The surface covered by the binder lay mainly on two helices of the target, the C-terminal domain of a TonB C-terminal domain-containing protein from Acidithiobacillus. It consisted of a nonpolar patch of isoleucine, leucine and proline, bordered by positively charged arginines. The binder was a minibinder of 77 residues. All structures and effects on binding described here were computed, and none was measured.

The target sequence was: MPPAPVTPPPPTPAPAPPAPVYSGIGAYGSGARSQVKRNLRISAIIKRLHLHGTVVVSFRVSPGGGKAFTVRVVGGTSNPLIRRAALRALSATAFPAYTSTMPNKALTFTVPIEIS

The starting binder sequence was: NDGKLRVKYSARRAGGRVTMNISLSKNVSMTLDAKEGSKADVAAQRRRAEAMAKSLSPEMREDLMELFEAFADMVMQ

Backbone model:
């Protein structure tokens, strides 16, 4: 008996498409820190007492930009005047929309704000 | 010295309470105290700070209210 014809094996499934590659998140975070720093308003008492410090803030921004939400102080000085200055600057900042290379979801940013 | 006002303050968090001691000058001082997270306590301390602020110079009033808002932030964090 002749050997049966060999049927080709089923095609190997195509490799999964590569996962999306996001970029620009780091640059956005650096820009966000700079925007918050530009909105710092150093109170007369901070200047008079020569107070200084770094406040580490965590906050979320939507892809459309705007005001931060879920704002927390997560590190840095315990000085209440310095913490307040950083939080006021953050509340005064309207962030730009995300770039097209960023995820289409709210992201969390953790940035140090230096007051001196 | 040159006669400038010398603001002093200290703040502590202990026993579920926030306390801030404020001295705006030799004769002008107050202590703020509130239970952590208590909006009612913050409101009561705000009324005390505002009452004192009415008798102060503009500079002292500004300093007092700035310190009060920093205190309120500590209480609500």
């Amino acid at each position: 008996m002749p050997p049966a014809p060999v049927t080709p094996p089923p095609p190997t499934p195509a490799p999964a498409p590569p996962a999306p590659v996001y970029s620009g998140i780091g640059a956005y975070g650096s820009g966000a820190r700079s925007q918050v720093k530009r909105n710092l308003r150093i109170s007369a008492i901070i200047k008079r007492l020569h107070l200084h410090g770094t406040v580490v803030v965590s906050f979320r921004v939507s892809p459309g930009g705007g005001k931060a939400f879920t704002v927390r102080v997560v590190g840095g000085t315990s000085n209440p005047l310095i913490r307040r200055a950083a939080l006021r600057a953050l509340s005064a900042t309207a962030f730009p929309a995300y770039t097209s290379t960023m995820p289409n979801k709210a992201l969390t940013f953790t940035v140090p704000i230096e007051i001196s | 010295n040159d006669g400038k006002l010398r603001v002093k303050y200290s703040a502590r968090r202990a026993g579920g309470r926030v306390t801030m001691n404020i001295s705006l000058s030799k004769n002008v001082s107050m202590t703020l105290d509130a239970k952590e997270g208590s909006k009612a306590d913050v409101a009561a301390q705000r009324r005390r700070a505002e009452a004192m602020a009415k008798s102060l110079s503009p500079e002292m009033r500004e300093d007092l209210m700035e310190l009060f808002e920093a205190f309120a932030d500590m209480v609500m964090q």

The binder's second helix supplied most of the starting interface. Its Leu67, Ala70 and Met74 lay over the patch formed by target Ile45, Pro80 and Leu81, while its Glu59, Asp63 and Glu66 paired with arginines at the rim. Binder Tyr9 and Met20 reached the patch from the first and second strands. Each round was compared with the baseline, the best design up to that point.

In the first round, the binder bearing M20V/D63H/E69D/A70P was predicted to engage the target far less tightly than the baseline. No reliable bound arrangement emerged. Binder Asp63 had formed a salt bridge with target Arg48, which a mostly neutral histidine would not reproduce, and proline at position 70 may have distorted the helix over target Pro80, Leu81 and Arg84. The individual effects could not be separated.

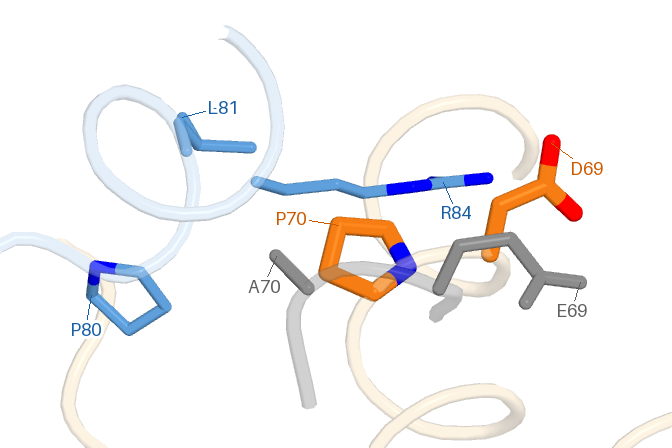
A70P and E69D are shown near target Pro80, Leu81 and Arg84, with old side chains in gray, new ones in orange and target residues in blue. These views use one predicted model apiece and draw its polar contacts as dashes; the text goes by what most predictions agree on, which may be fewer bonds.

For A70W, predicted binding was much lower. Binder Ala70 had fitted against target Pro80, Leu81 and Arg84, whereas the tryptophan variant could not be placed with confidence. The helix probably approached the target too closely here to admit a large ring system.

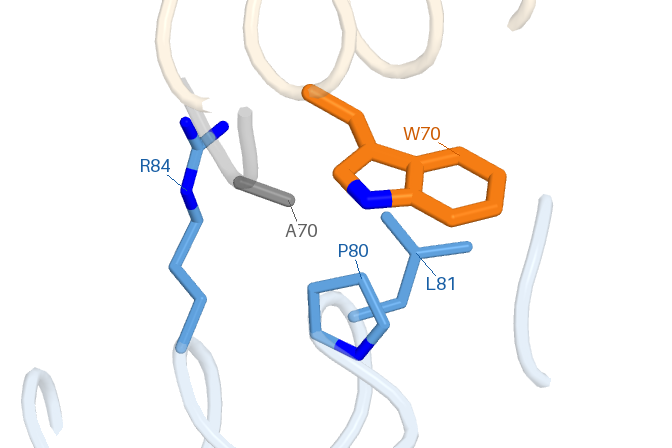
A70W is shown beside target Pro80, Leu81 and Arg84.

After Y9E/M20Y/L67G/A70E, modelled binding moved sharply downward, and the position of the binder became uncertain. Glycine removed the side chain with which binder Leu67 had covered target Ile45 and Leu81, and the glutamates introduced charge where the binder had met Pro80 and Leu81. Any of these changes could have disrupted the nonpolar contact.

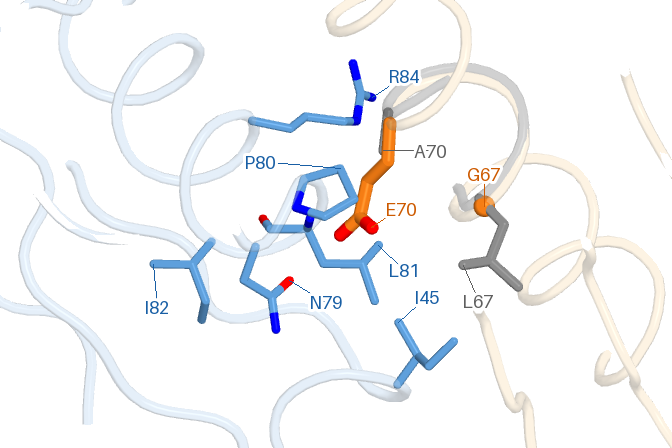
A70E and L67G, overlaid on the baseline's pose, are shown with target Ile45, Asn79, Pro80, Leu81, Ile82 and Arg84.

The variant G3S/Y9F/A11M/E66D gave a large loss of predicted affinity. Binder Phe9 still rested on target Pro80 and Leu81, but lacked the tyrosine's hydrogen bond to Asn79 and its contact with Leu51. Binder Asp66 lost the glutamate's salt bridges to target Arg84 and Arg88. Closer contact between binder Met11 and target Pro80 evidently did not compensate, and loop position 3 had no lasting contact before or after.

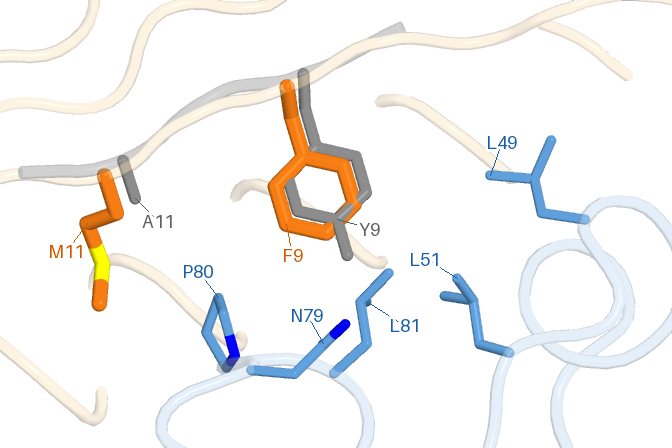
Y9F and A11M are shown with target Leu49, Leu51, Asn79, Pro80 and Leu81.

The binder carrying E62S was expected to hold the target about as tightly as the baseline, which was retained. Glu62, in the binder's second helix, had only grazed target Ala44, and serine made no persistent contact. Nearby, binder Glu66 exchanged a contact with target Ser43 for one with Leu81. The acidic side chain at position 62 thus appeared dispensable.

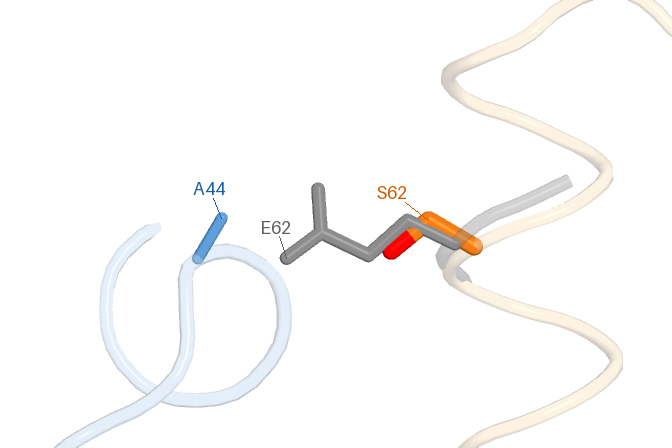
E62S is shown near target Ala44.

With E66D alone, computed binding was far lower. Binder Glu66 had lain against target Ser43 and Ile45 while forming salt bridges with Arg84 and Arg88. Aspartate lost the bridges and only brushed the surface, and binder Ala70 also parted from target Arg84. Aspartate has the same charge but is one methylene shorter, so reach seemed essential. This substitution alone could have accounted for the loss with G3S/Y9F/A11M/E66D.

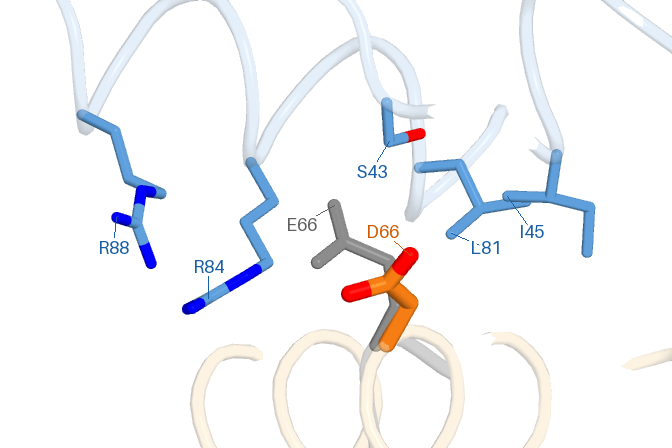
E66D is shown with target Ser43, Ile45, Leu81, Arg84 and Arg88.

Following V7Q/Y9F/E66V/L67E, predicted binding fell steeply, and no credible complex was obtained. Binder Val7 and Leu67, both previously against target Ile45, became polar, while valine at position 66 could not pair with the arginines. Together, the changes probably mismatched both the nonpolar patch and its charged rim.

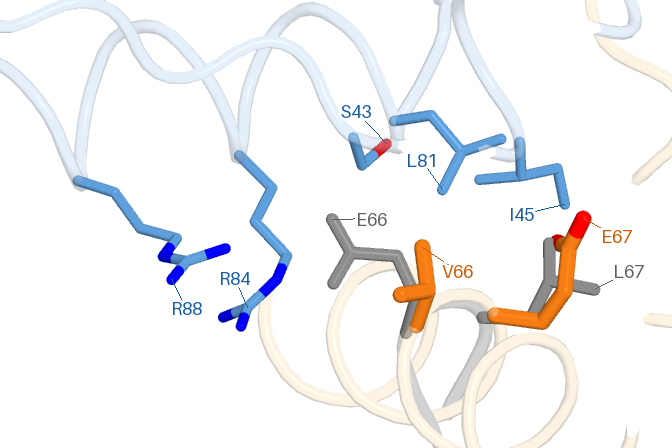
E66V and L67E, superimposed on the baseline's pose, are shown with target Ser43, Ile45, Leu81, Arg84 and Arg88.

The variant E59D/E62M/E69Q/A70D produced a large drop in modelled affinity. Its placement on the target was unresolved. Aspartate at binder position 70 would have crowded a carboxylate against target Pro80 and Leu81, and aspartate at 59 shortened the side chain that had reached target Arg48. Neither explanation was tested in isolation.

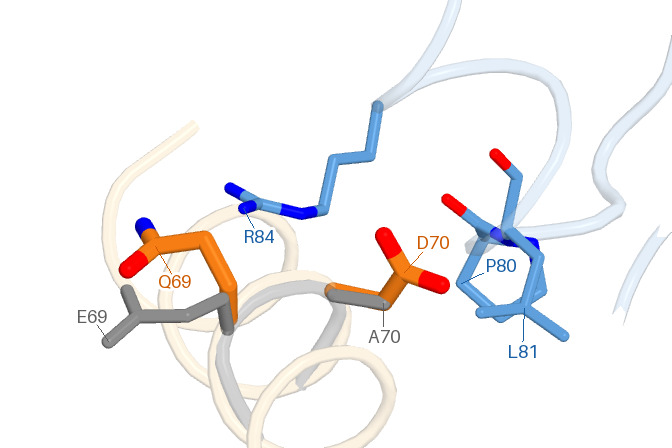
A70D and E69Q, laid onto the baseline's pose, are shown with target Pro80, Leu81 and Arg84.

The binder bearing E62P was predicted to engage the target less tightly than the baseline. Like serine, proline gave up the marginal contact with target Ala44, but now binder Val7 also left target Ile45 and binder Glu59 lost its salt bridge to target Arg48. Because serine had been tolerated, the likely cause was the backbone: proline lacks the amide hydrogen needed for regular helical hydrogen bonding.

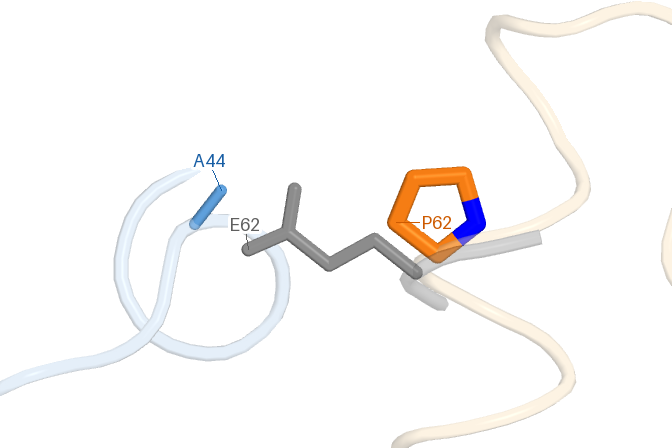
E62P is shown near target Ala44.

For M20L/E59F/E66D/E69I, expected binding was much lower, with no dependable binding mode. The set included E66D, already costly alone, and also removed the binder's acidic groups at position 59, beside target Arg48, and position 69, beside target Arg84. It therefore revealed little about leucine at position 20.

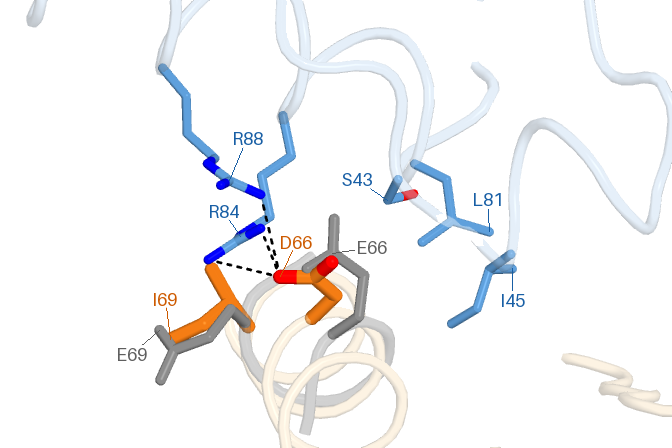
E66D and E69I are shown with target Ser43, Ile45, Leu81, Arg84 and Arg88.

After Q77L, modelled binding moved upward, and the variant became the baseline. Gln77, at the binder's C-terminus, had hydrogen bonded to target Arg83, whereas leucine settled against target Leu87. Binder Glu66 also gained packing against target Arg84, although binder Tyr9 lost touch with target Leu51. Covering a nonpolar side chain was apparently worth more than a peripheral hydrogen bond, for which water could readily compete.

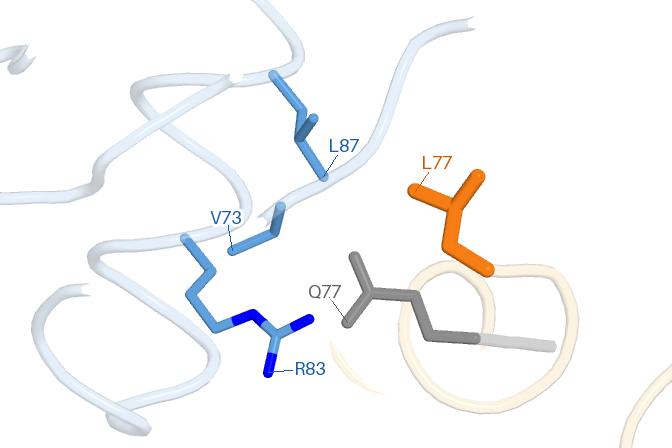
Q77L is shown with target Val73, Arg83 and Leu87.

The variant L5E/E59Q/E69Q/L77F brought a gain in predicted affinity, and all four substitutions were carried forward. Binder Phe77 kept the contact with target Leu87 and extended to Val71. Binder Gln59 replaced the salt bridge to target Arg48 with a hydrogen bond, binder Gln69 lay against target Arg84 as glutamate had, and loop position 5 still made no sustained contact. The broader nonpolar contact at position 77 was a plausible source of the gain, but it was not isolated.

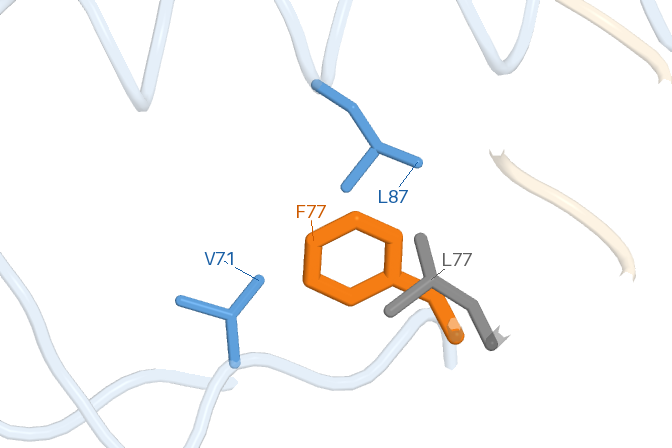
L77F is shown with target Val71 and Leu87.

The binder carrying Y9F/D63I/E66D/L67M was computed to hold the target far less tightly than the new baseline. It could not be positioned reliably. The set removed the binder groups that had bonded to target Asn79 and Arg48 from positions 9 and 63, and again shortened Glu66. Any effect of methionine at position 67, over target Ile45 and Leu81, was obscured.

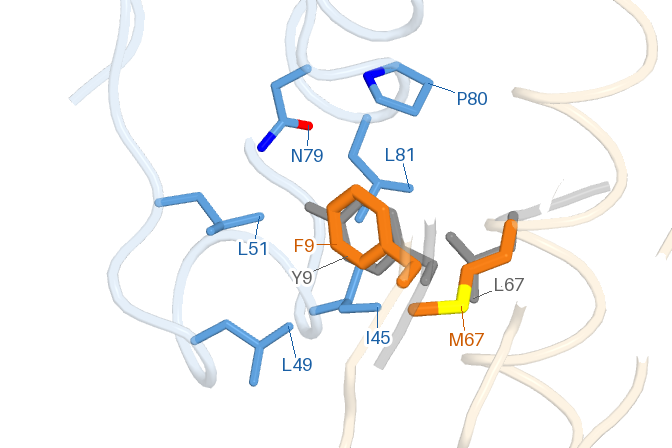
Y9F and L67M are shown with target Ile45, Leu49, Leu51, Asn79, Pro80 and Leu81.

For the reversion Q59E, predicted binding was essentially steady, and the baseline kept Gln59. Glutamate restored the salt bridge to target Arg48 in place of glutamine's hydrogen bond and packing. Either polar interaction seemed adequate, which suggested that E59Q had contributed little to the earlier gain.

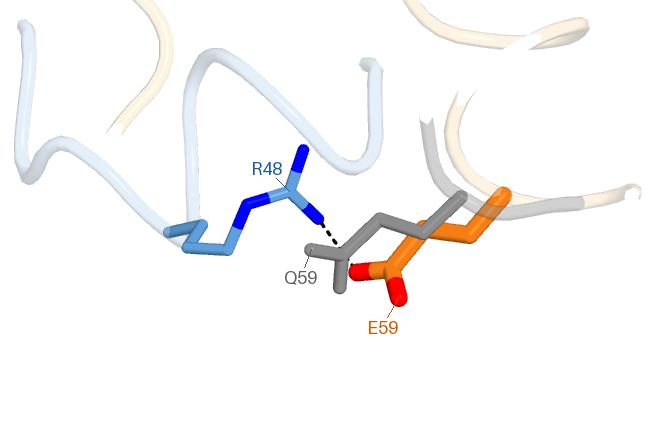
Q59E is shown beside target Arg48.

With Y9H, computed binding moved far downward. Binder Tyr9 had hydrogen bonded to target Asn79 while covering Pro80 and Leu81, and histidine retained only the Pro80 contact. Binder Asp73 also lost contact with target Leu87. The smaller, more polar ring probably could not span the patch and reach the asparagine as tyrosine had.

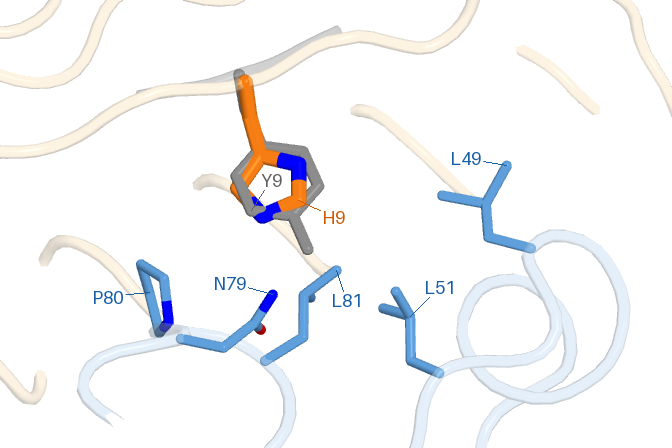
Y9H is shown with target Leu49, Leu51, Asn79, Pro80 and Leu81.

The variant Y9E/E66F/L67I/A70S gave a large loss of expected affinity, and no well-defined complex was found. It removed the binder's aromatic ring from target Pro80 and Leu81 and eliminated the salt bridge from position 66 to target Arg84. The milder changes at binder positions 67 and 70 could not be judged against this background.

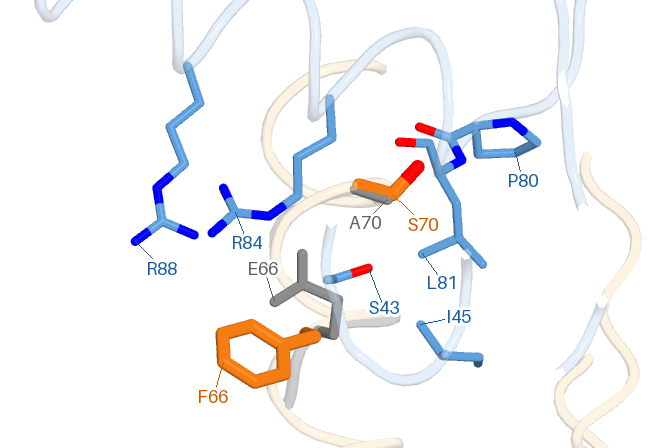
E66F and A70S, placed on the baseline's pose, are shown with target Ser43, Ile45, Pro80, Leu81, Arg84 and Arg88.

The binder bearing M20W was predicted to engage the target far less tightly than the baseline. Tryptophan on the binder's second strand touched target Pro80, as methionine had, but binder Gln59 separated from target Arg48, and binder Glu66 no longer packed against target Arg84. These distant losses suggested that the rigid, bulky ring had shifted the binder on the target.

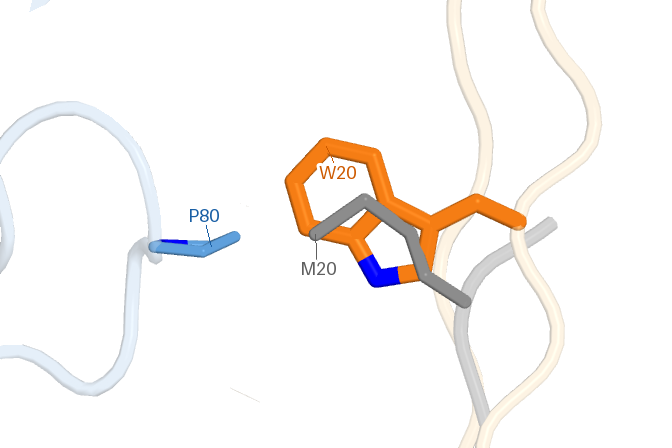
M20W is shown beside target Pro80.

The best design overall differed from the start by L5E/E59Q/E69Q/Q77F. It was predicted to bind far better than the starting design, through a confidently modelled interface, although binder Arg13 lay close to the like-charged target Arg83.

Its sequence was: NDGKERVKYSARRAGGRVTMNISLSKNVSMTLDAKEGSKADVAAQRRRAEAMAKSLSPQMREDLMELFQAFADMVMF

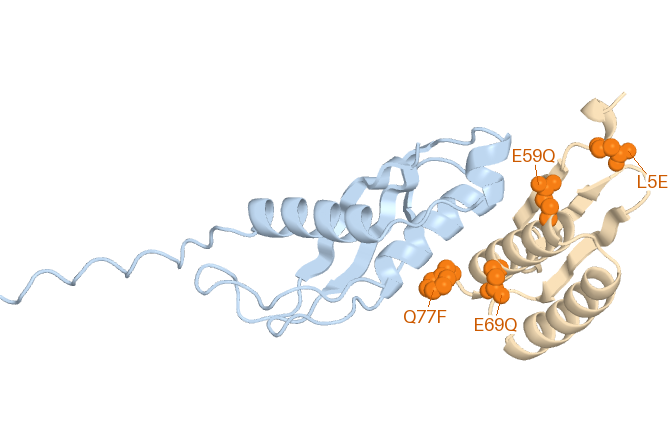
The final complex is shown with the target in pale blue, the binder in pale orange and the side chains that differ from the start as orange spheres.

Taken together, the predictions favored a binder that fitted closely over target Ile45, Pro80 and Leu81. On the binder, this meant tyrosine at position 9, which also reached target Asn79, a small alanine at 70 and a flexible methionine at 20. Binder Val7, Leu67 and Met74 completed the nonpolar cover, though none was varied alone. At the rim, the predictions favored a full-length glutamate at binder position 66 for target Arg84. Target Arg48 was met by binder Asp63, also never varied alone, and equally well by glutamate or glutamine at 59. A hydrophobic residue was preferred at binder position 77, with leucine reaching target Leu87 and phenylalanine reaching Val71 as well. The changes to avoid, by these predictions, were tryptophan at 20 or 70, histidine at 9, aspartate at 66, proline within the contacting helix and, less certainly, charged side chains over the nonpolar patch.